Side-chain swaps in an antibody Fv directed at a bacterial acylphosphatase

The site on this bacterial acylphosphatase posed a mixed chemical problem. Phenylalanines, prolines and alanines formed a nonpolar surface across loops and helices, with several arginines and a glutamate close by. A binder had to cover the nonpolar groups while leaving the charged ones either paired or in water.

Target sequence: MNAPASVRATVYGRVQGVFFRAFVEERAQQLGLRGYVRNLPSGNVEVVAEGERERVEKLVEYLKMGPPAARVSRVETTWSEYTGNYSRFRVRY

Starting Fv sequence: VH: EVQLVQSGAEVKKPGESLKISCKGSGYTFTKYAIGWVRQMPGKGLEWMGIILPQFDFTRYSPSFQGQVTISADKSISTAYLQWSSLKASDTAMYYCARQSDDPDPSPTFEYWGQGTLVTVSS VL: QSVLTQPPSVSGAPGQRVTISCTGSSSNNIGGSDVHWYQQLPGTAPKLLIYGNNERPSGVPDRFSGSKSGTSASLAITGLQSEDEADYYCQSYDNLSDIIVFGGGTKLTVL

Modelled complex:
């Protein structure tokens, strides 16, 4: 794995009930990333993604766009060391 | 004017392949998701799945996952619904519908195609 | 099973009020997602009738109204007219499975 990275992202806006988690799961899997996406009680979405830095950065760009029905107001990220704690990328309920 | 124009009625035999189309006009095609809805004779509406052409993202109803393929060709503003091997139980009316781009309220289908009747019989 | 339950049929005389219910399970969670309604006249494609629980698109008469409470939604039609004879479907979004769900449909007969 070249340039391993980990991110925790909080996606703010009207982002639940608009296929957001399914969209993120598909994009992350296509990028070969590991981690999870889940709905927060606040109405926001949390994403944890690990993999090659460039691919994690691409996922964050997808989070900022979202699917058309979503209205993303802000994406807040915290970068950290790759942990290797995830075997795949999944929606977490 | 937003329009969704579907391909014409089809009469097919079991085991044949089929690809039906839904052409969008009067709007920016890549900006909106297109859903496919089945209505079997005398029955209700069934959501089959949706495609978001901008990202080539699809989401299928569990009942239809692996049974059909939803795709789009952005260059001609057209969505497709496709079977590799038709069954008699695929006899139905098939609608395409454009999903709203406004998250408030949650997803609606404000524009519908005229429907494509597919008849599968021996 | 992501199912929205509607009565199979309802009927009313001209001028009367009828209601059509749409009930979700806790897993569909109508309380967590908006409910939309579609009218399908015989031989035609569905038409958006009510969105966002209670909003009317331009051109829909105000005798059509919607409401939502808990896991149930309702479409009300007042001043019933013969042209209201159609099939009516509720639709919502299932937050547990991230899919669109339609109700089974209700046939309205005007007597």
């Amino acid at each position: 794995m070249n340039a391993p990275a980990s991110v925790r992202a909080t996606v703010y806006g009207r982002v639940q009930g608009v296929f957001f988690r399914a969209f993120v799961e598909e994009r992350a899997q296509q990028l070969g990333l590991r981690g999870y996406v889940r709905n927060l009680p606040s109405g926001n979405v949390e994403v944890v993604a690990e993999g090659e830095r460039e691919r994690v950065e691409k996922l964050v760009e997808y989070l900022k766009m979202g699917p058309p029905a979503a209205r993303v107001s802000r994406v807040e990220t915290t970068w950290s060391e790759y942990t290797g704690n995830y075997s795949r990328f999944r929606v977490r309920y | 004017e937003v329009q969704l124009v579907q391909s014409g009625a089809e009469v097919k035999k079991p085991g044949e392949s089929l690809k039906i189309s839904c052409k969008g006009s009067g709007y920016t095609f890549t900006k909106y998701a297109i859903g496919w809805v089945r209505q079997m004779p005398g029955k209700g509406l069934e959501w089959m799945g949706i495609i978001l052409p901008q990202f080539d993202f699809t989401r299928y109803s569990p009942s239809f996952q692996g049974q059909v393929t939803i795709s789009a060709d952005k260059s001609i503003s057209t969505a497709y619904l496709q079977w590799s091997s038709l069954k008699a139980s695929d006899t139905a009316m098939y609608y395409c519908a454009r999903q709203s781009d406004d998250p408030d309220p949650s997803p609606t289908f404000e524009y519908w195609g005229q429907g494509t009747l597919v008849t599968v019989s021996s | 099973q992501s199912v929205l339950t509607q009565p199979p049929s309802v009927s009313g005389a001209p001028g009367q009020r009828v209601t059509i219910s749409c009930t979700g399970s806790s897993s569909n969670n109508i309380g967590g997602s908006d409910v939309h309604w579609y009218q399908q006249l015989p031989g035609t494609a569905p038409k958006l009738l009510i969105y966002g629980n209670n909003e009317r698109p331009s051109g829909v008469p105000d005798r059509f109204s919607g409401s939502k409470s808990g896991t149930s939604a309702s479409l009300a039609i007042t001043g019933l007219q013969s042209e209201d004879e159609a099939d009516y479907y509720c639709q919502s979004y299932d937050n547990l499975s991230d899919i669109i769900v339609f109700g089974g449909g209700t046939k309205l007969t005007v007597l």

All structures and effects described here came from comparing computer predictions, and none was measured. Residues were numbered sequentially along each chain, without an antibody numbering scheme.

In the starting model, VH Trp47, Ile50 and Arg59 and VL Tyr93 and Ile100 surrounded target Phe19. CDR-H2 lay against target Phe23 and its neighbours, CDR-H3 reached target Arg14 and Arg71, and CDR-L3 met target Arg21. Each step applied a swap to the current lead, the best design up to that point, which was initially the starting Fv.

The first step, VH p.Ser106Asp, replaced a CDR-H3 serine that grazed target Gly17. The swap appeared to leave predicted affinity lower. No reliable binding pose emerged, though a charge beside this uncharged stretch of target loop may have been costly to strip of water.

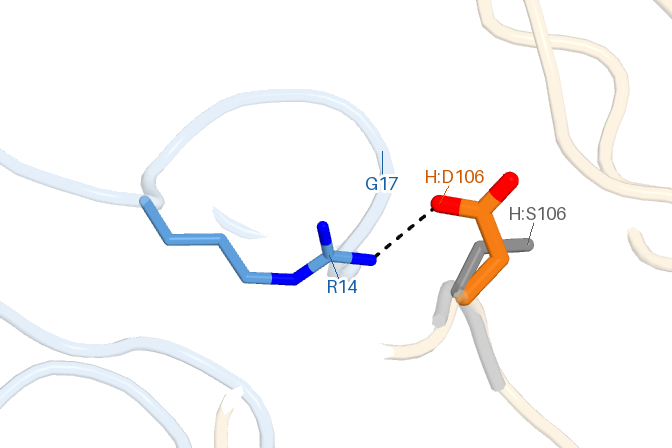
VH p.Ser106Asp near target Arg14 and Gly17, with the old side chain in gray, the new one in orange and target residues in blue. The close-ups each come from a single predicted structure, whose polar contacts are dashed; the discussion ignores those that don't recur across predictions.

VH p.Pro105Val changed the adjacent proline, which had no consistent contact with the target. Modelling suggested that the binder roughly retained its affinity, and the swap was not kept. Val105 brushed target Arg14, VH Pro107 settled against target Phe19, and VL Asn95 gained a hydrogen bond to the backbone of target Gly17. Meanwhile, VH Asp101 lost its backbone hydrogen bond to target Arg71, and VH Pro103 its packing against target Arg14 and Ala69. These shifts may have cancelled out.

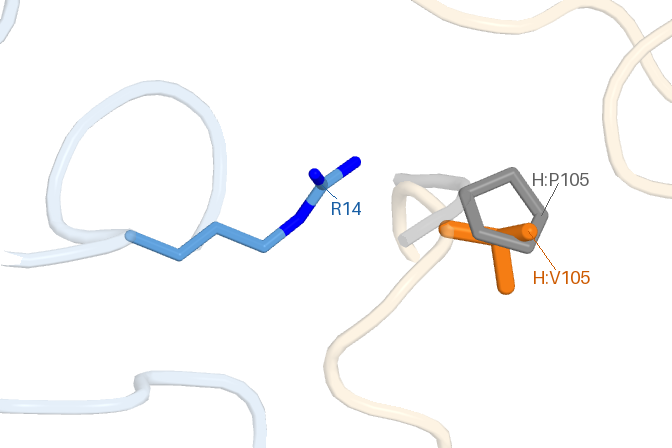
VH p.Pro105Val beside target Arg14.

In CDR-L3, VL p.Asp98Tyr replaced an aspartate that formed a salt bridge with target Arg21. Predicted association was strongly disfavoured relative to the current lead. The variant could not be placed with confidence, plausibly because a bulky, neutral ring could not pair with the arginine as the carboxylate had.

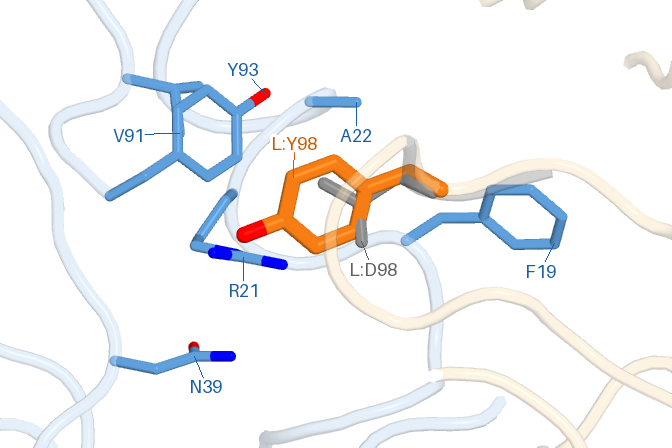
VL p.Asp98Tyr laid onto the earlier design's pose, near target Arg21, Asn39 and Tyr93.

VH p.Pro103Asp altered a CDR-H3 proline that rested against target Arg14, Ala69, Ala70 and Arg71 and made a backbone hydrogen bond to Arg14. Computed affinity fell far below that of the current lead, and no dependable pose was found. Any attraction to the nearby arginines apparently failed to make up for the ring's packing or its restraint on the backbone.

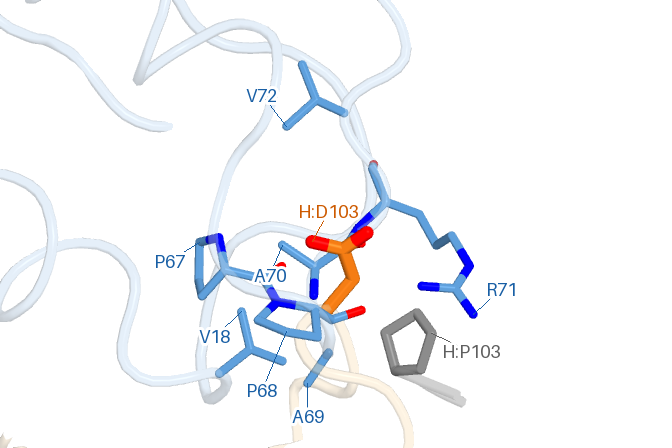
VH p.Pro103Asp superimposed on the earlier pose, with target Ala69, Ala70 and Arg71.

In CDR-H2, VH p.Phe57His exchanged a phenylalanine lying against the helical target residues Ala22, Phe23 and Glu26. The complex was predicted to be much looser than with the current lead. Its geometry was uncertain, but the result suggested that a smaller, more polar ring was a poor match for this surface.

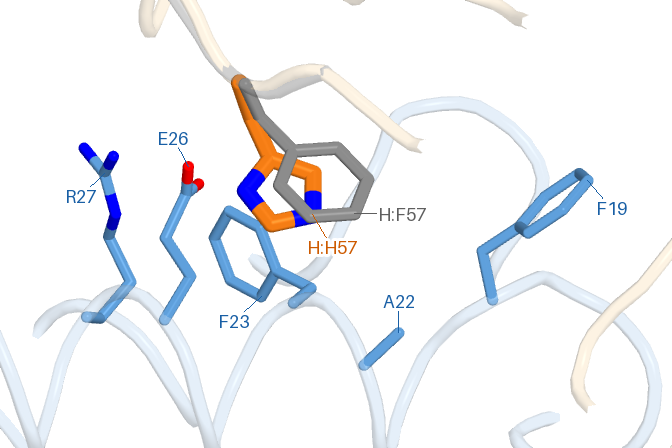
VH p.Phe57His laid onto the earlier pose, beside target Ala22, Phe23 and Glu26.

VH p.Phe57Asp put a short acidic side chain in place of the same helix-facing ring. This seemed to leave modelled affinity far lower, with no trustworthy pose. Aspartate would offer little nonpolar surface and might also be repelled by target Glu26.

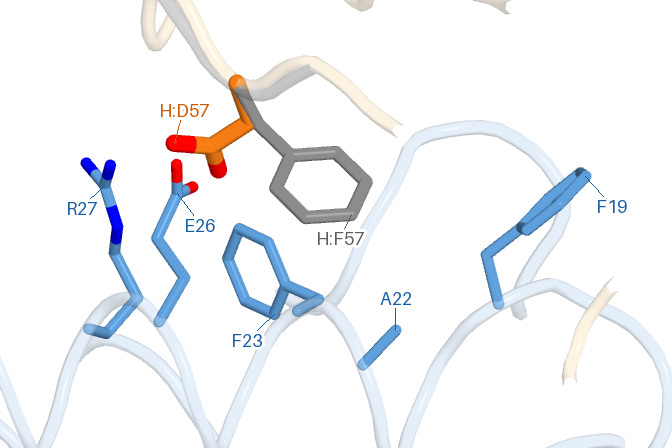
VH p.Phe57Asp overlaid on the earlier pose, with target Phe23, Glu26 and Arg27.

VH p.Phe57Arg replaced that ring with a long, positive side chain near target Glu26. Modelling indicated a large loss of affinity and yielded no clear arrangement of the complex. Taken together, histidine, aspartate and arginine implied that this position depended on hydrophobic packing, for which neither charge was a substitute.

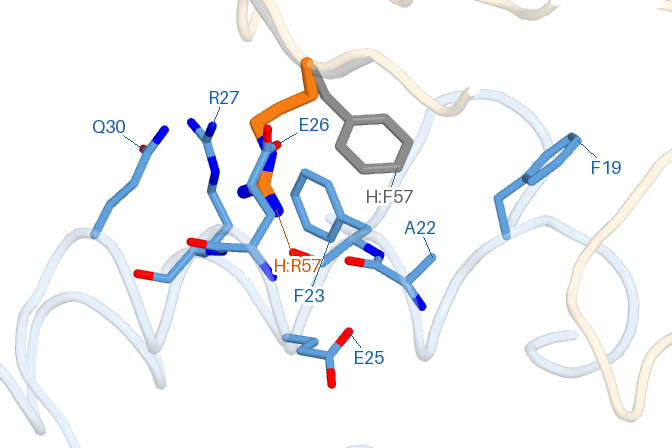
VH p.Phe57Arg placed on the earlier pose, near target Phe23, Glu25 and Glu26.

VH p.Pro103Gly removed the ring that lay against target Arg14 and the Ala69 to Arg71 loop. Association was computed to be much less favourable than for the current lead. New contacts could not be assigned, but glycine probably both reduced packing and made CDR-H3 more flexible.

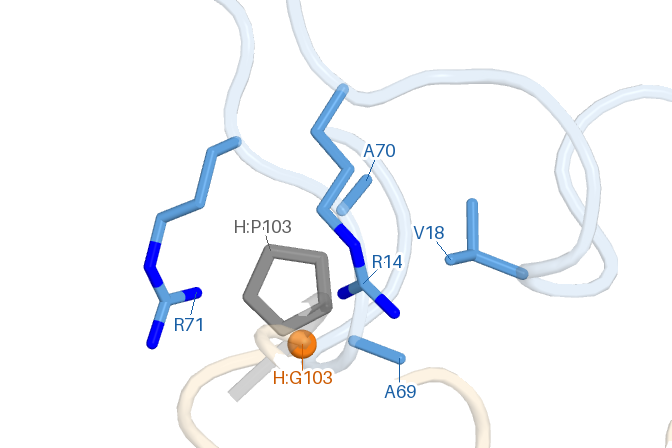
VH p.Pro103Gly with target Arg14, Ala69 and Arg71.

VH p.Pro103Ser substituted a small polar residue for the same proline beside target Arg14 and Arg71. Predicted affinity was sharply diminished, and the binder found no convincing pose. The similar results for aspartate, glycine and serine pointed to something particular to proline, perhaps its rigidity.

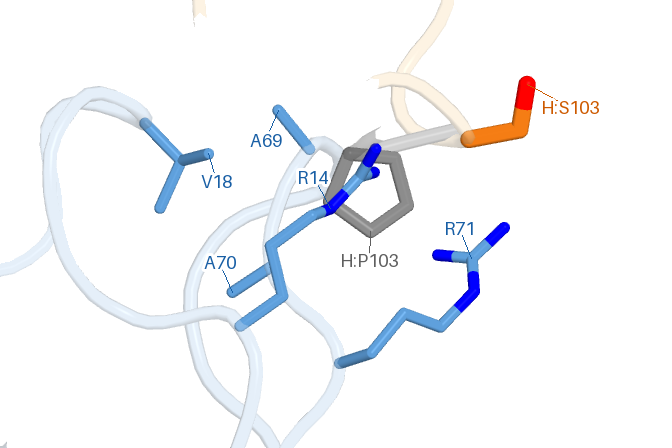
VH p.Pro103Ser near target Arg14, Ala70 and Arg71.

VH p.Thr58Pro changed a CDR-H2 threonine that only skimmed target Glu26. The complex was expected to be far looser than with the current lead, and its structure remained unsettled. Proline lacks an amide hydrogen and restricts the backbone, so it may have distorted the segment carrying VH Phe57 and Arg59.

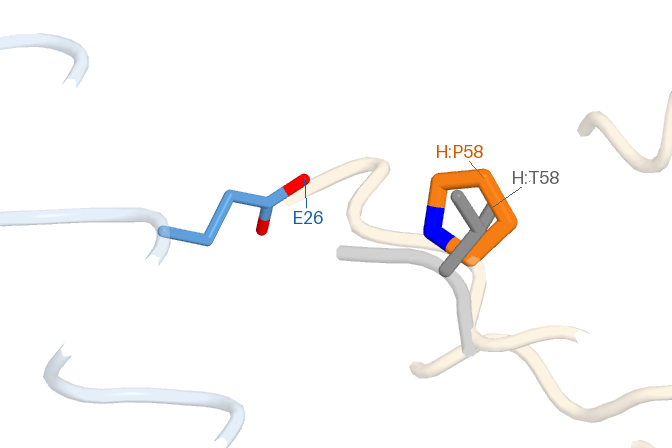
VH p.Thr58Pro laid onto the earlier pose, beside target Glu26.

VH p.Pro107Val replaced a CDR-H3 proline in marginal contact with target Gly17 and Phe19. The predicted consequence for complex formation was a large gain, and the variant became the current lead. Val107 packed against target Phe19, and VH Gln99 came to rest on target Pro68. VH Asp101 gave up its backbone hydrogen bond to target Arg71, and VH Pro103 its packing against target Arg14 and Ala69. The branched valine probably enclosed Phe19 more fully while allowing the loop to resettle.

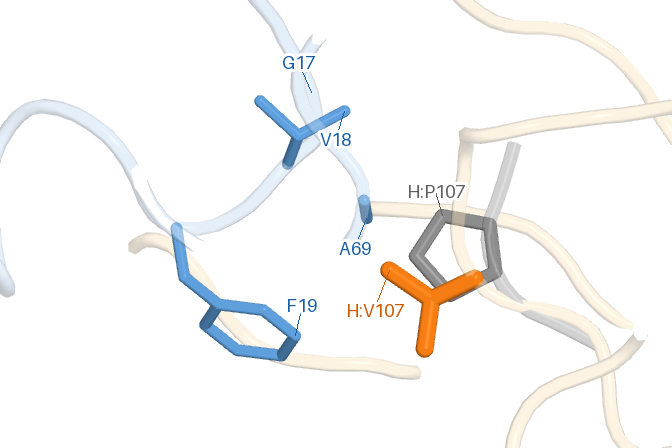
VH p.Pro107Val with target Gly17, Val18, Phe19 and Ala69.

On that background, VL p.Leu96Asn changed a CDR-L3 leucine that lightly touched target Tyr93. The swap appeared to leave predicted affinity higher, and the current lead now carried VH p.Pro107Val/VL p.Leu96Asn. Asparagine made the same faint contact, so the contacts did not explain the gain. A small, neutral polar group may simply have suited the edge of the interface.

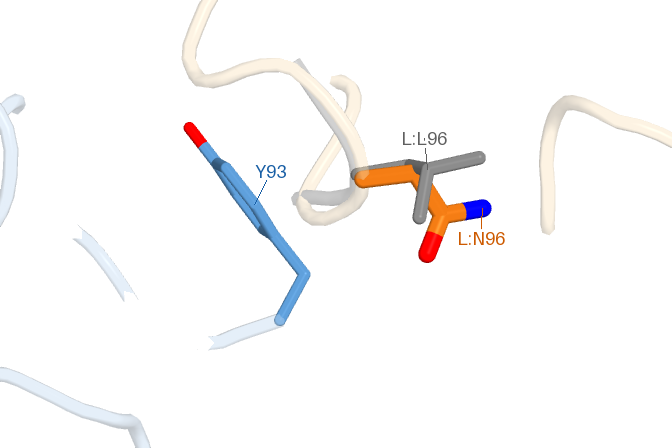
VL p.Leu96Asn beside target Tyr93.

VH p.Ser106Asp was then applied to this lead, in which the serine grazed target Gly17 and Val18. Modelling suggested that the binder lost affinity, and serine was retained. Asp106 packed against target Gly17, and the backbones of VH Val107 and target Gly17 formed a hydrogen bond, but VH Asp102 lost a salt bridge to target Arg71. That loss may have contributed, although a cost of partly burying the carboxylate would fit the results on both backgrounds.

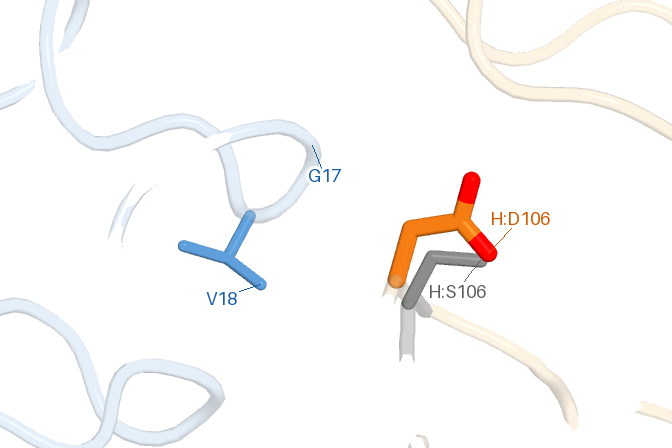
VH p.Ser106Asp next to target Gly17 and Val18.

VH p.Arg59Met replaced the CDR-H2 arginine that lay against target Phe19 and Ala22. Modelled association was heavily disfavoured relative to the current lead. Methionine packed against the same residues, leaving the loss unexplained by contacts. The arginine's charge or its flat guanidinium group may have mattered.

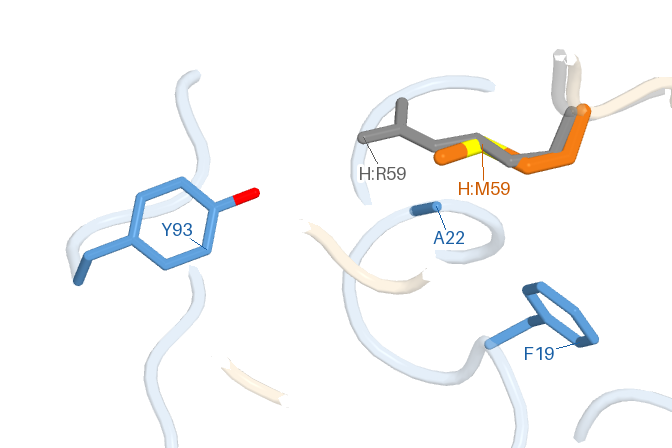
VH p.Arg59Met with target Phe19, Ala22 and Tyr93.

VH p.Pro103Gly was repeated in the current lead, where the proline's remaining contact was a backbone hydrogen bond to target Arg14. Computed affinity dropped steeply. Glycine lacked that bond and merely brushed target Arg14 and Arg71. Because the proline mattered even without its earlier packing, its main role was probably to hold the loop in shape.

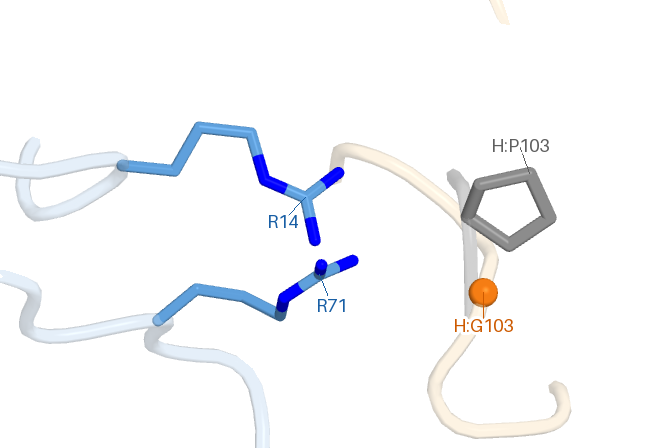
VH p.Pro103Gly near target Arg14 and Arg71.

VL p.Asn96Arg exchanged the asparagine in glancing contact with target Tyr93. The complex was predicted to be looser than with the current lead, so asparagine stayed. Arginine touched the tyrosine just as lightly, and the contacts again offered no explanation. Its size, or its charge near an arginine-rich target surface, may have counted against it.

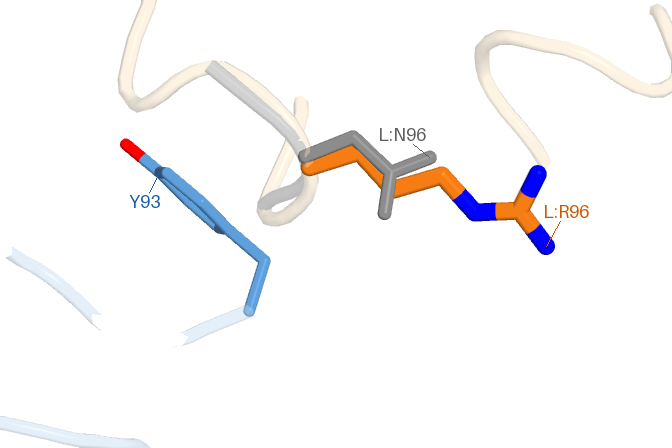
VL p.Asn96Arg beside target Tyr93.

VH p.Arg59Ala cut the side chain that covered target Phe19 and Ala22 down to a methyl group. The modelled effect on complex formation was a large loss. Alanine still met Phe19 but no longer reached Ala22. Since methionine had kept those contacts and also fared badly, the likelier common cause was removal of the guanidinium group.

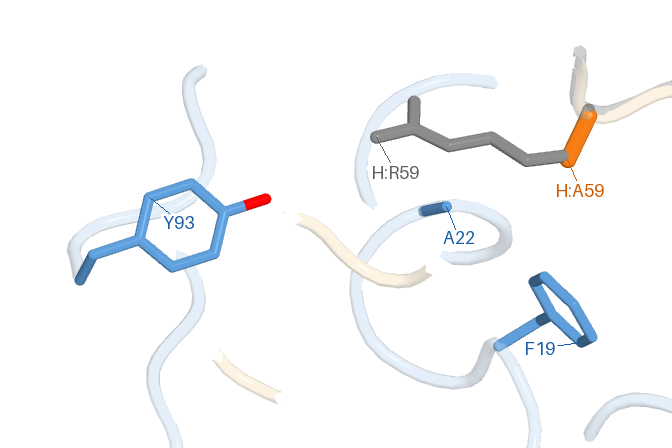
VH p.Arg59Ala near target Phe19, Ala22 and Tyr93.

VL p.Tyr93Ile replaced a CDR-L3 tyrosine that packed against target Gly17 and Phe19 and hydrogen-bonded to the Phe19 backbone. The swap seemed to leave predicted affinity far lower, and no reliable pose was obtained. Isoleucine, although hydrophobic, had neither the flat ring nor the hydroxyl, and either could have been important.

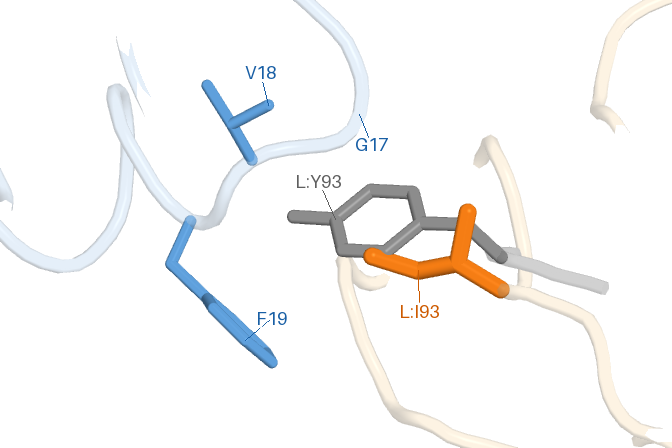
VL p.Tyr93Ile with target Gly17, Val18 and Phe19.

The best design overall was VH p.Pro107Val/VL p.Leu96Asn. It was predicted to bind far better than the starting Fv, and its interface was modelled with moderate confidence.

Final Fv sequence: VH: EVQLVQSGAEVKKPGESLKISCKGSGYTFTKYAIGWVRQMPGKGLEWMGIILPQFDFTRYSPSFQGQVTISADKSISTAYLQWSSLKASDTAMYYCARQSDDPDPSVTFEYWGQGTLVTVSS VL: QSVLTQPPSVSGAPGQRVTISCTGSSSNNIGGSDVHWYQQLPGTAPKLLIYGNNERPSGVPDRFSGSKSGTSASLAITGLQSEDEADYYCQSYDNNSDIIVFGGGTKLTVL

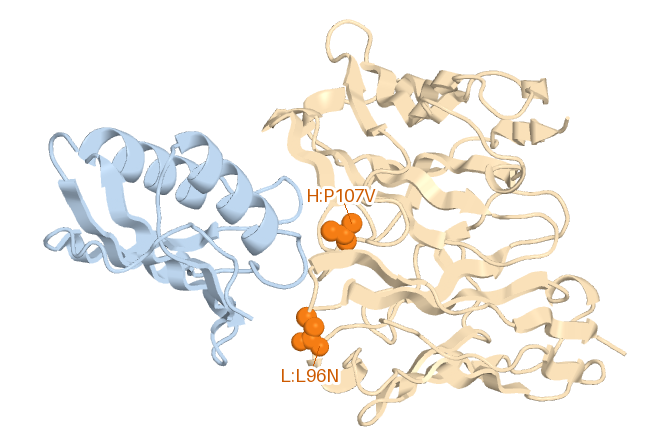
The whole final complex, with the target in pale blue, the binder in pale orange and the side chains of VH p.Pro107Val/VL p.Leu96Asn as orange spheres.

The predictions favoured a binder that enclosed target Phe19, using VH Trp47, Ile50, Arg59 and Val107 with VL Tyr93 and Ile100. Within that group, they preferred a branched nonpolar residue at VH 107, arginine at VH 59 and a hydrogen-bonding aromatic at VL 93. The adjoining target helix called for a hydrophobic ring at VH 57. VH Leu52 and Phe55 extended the nonpolar contact, although neither was varied.

Around this core, the favoured model paired VL Asp98 with target Arg21 and VH Asp102 with target Arg14 and Arg71. It kept proline at VH 103 and small, neutral polar residues at VH 106 and VL 96. The predictions argued against polar or charged replacements at VH 57, proline at VH 58, aspartate at VH 106, arginine at VL 96 and trading the VL 98 carboxylate for a bulky ring. A nearby opposite charge was not enough to justify giving up a well-packed or loop-shaping residue.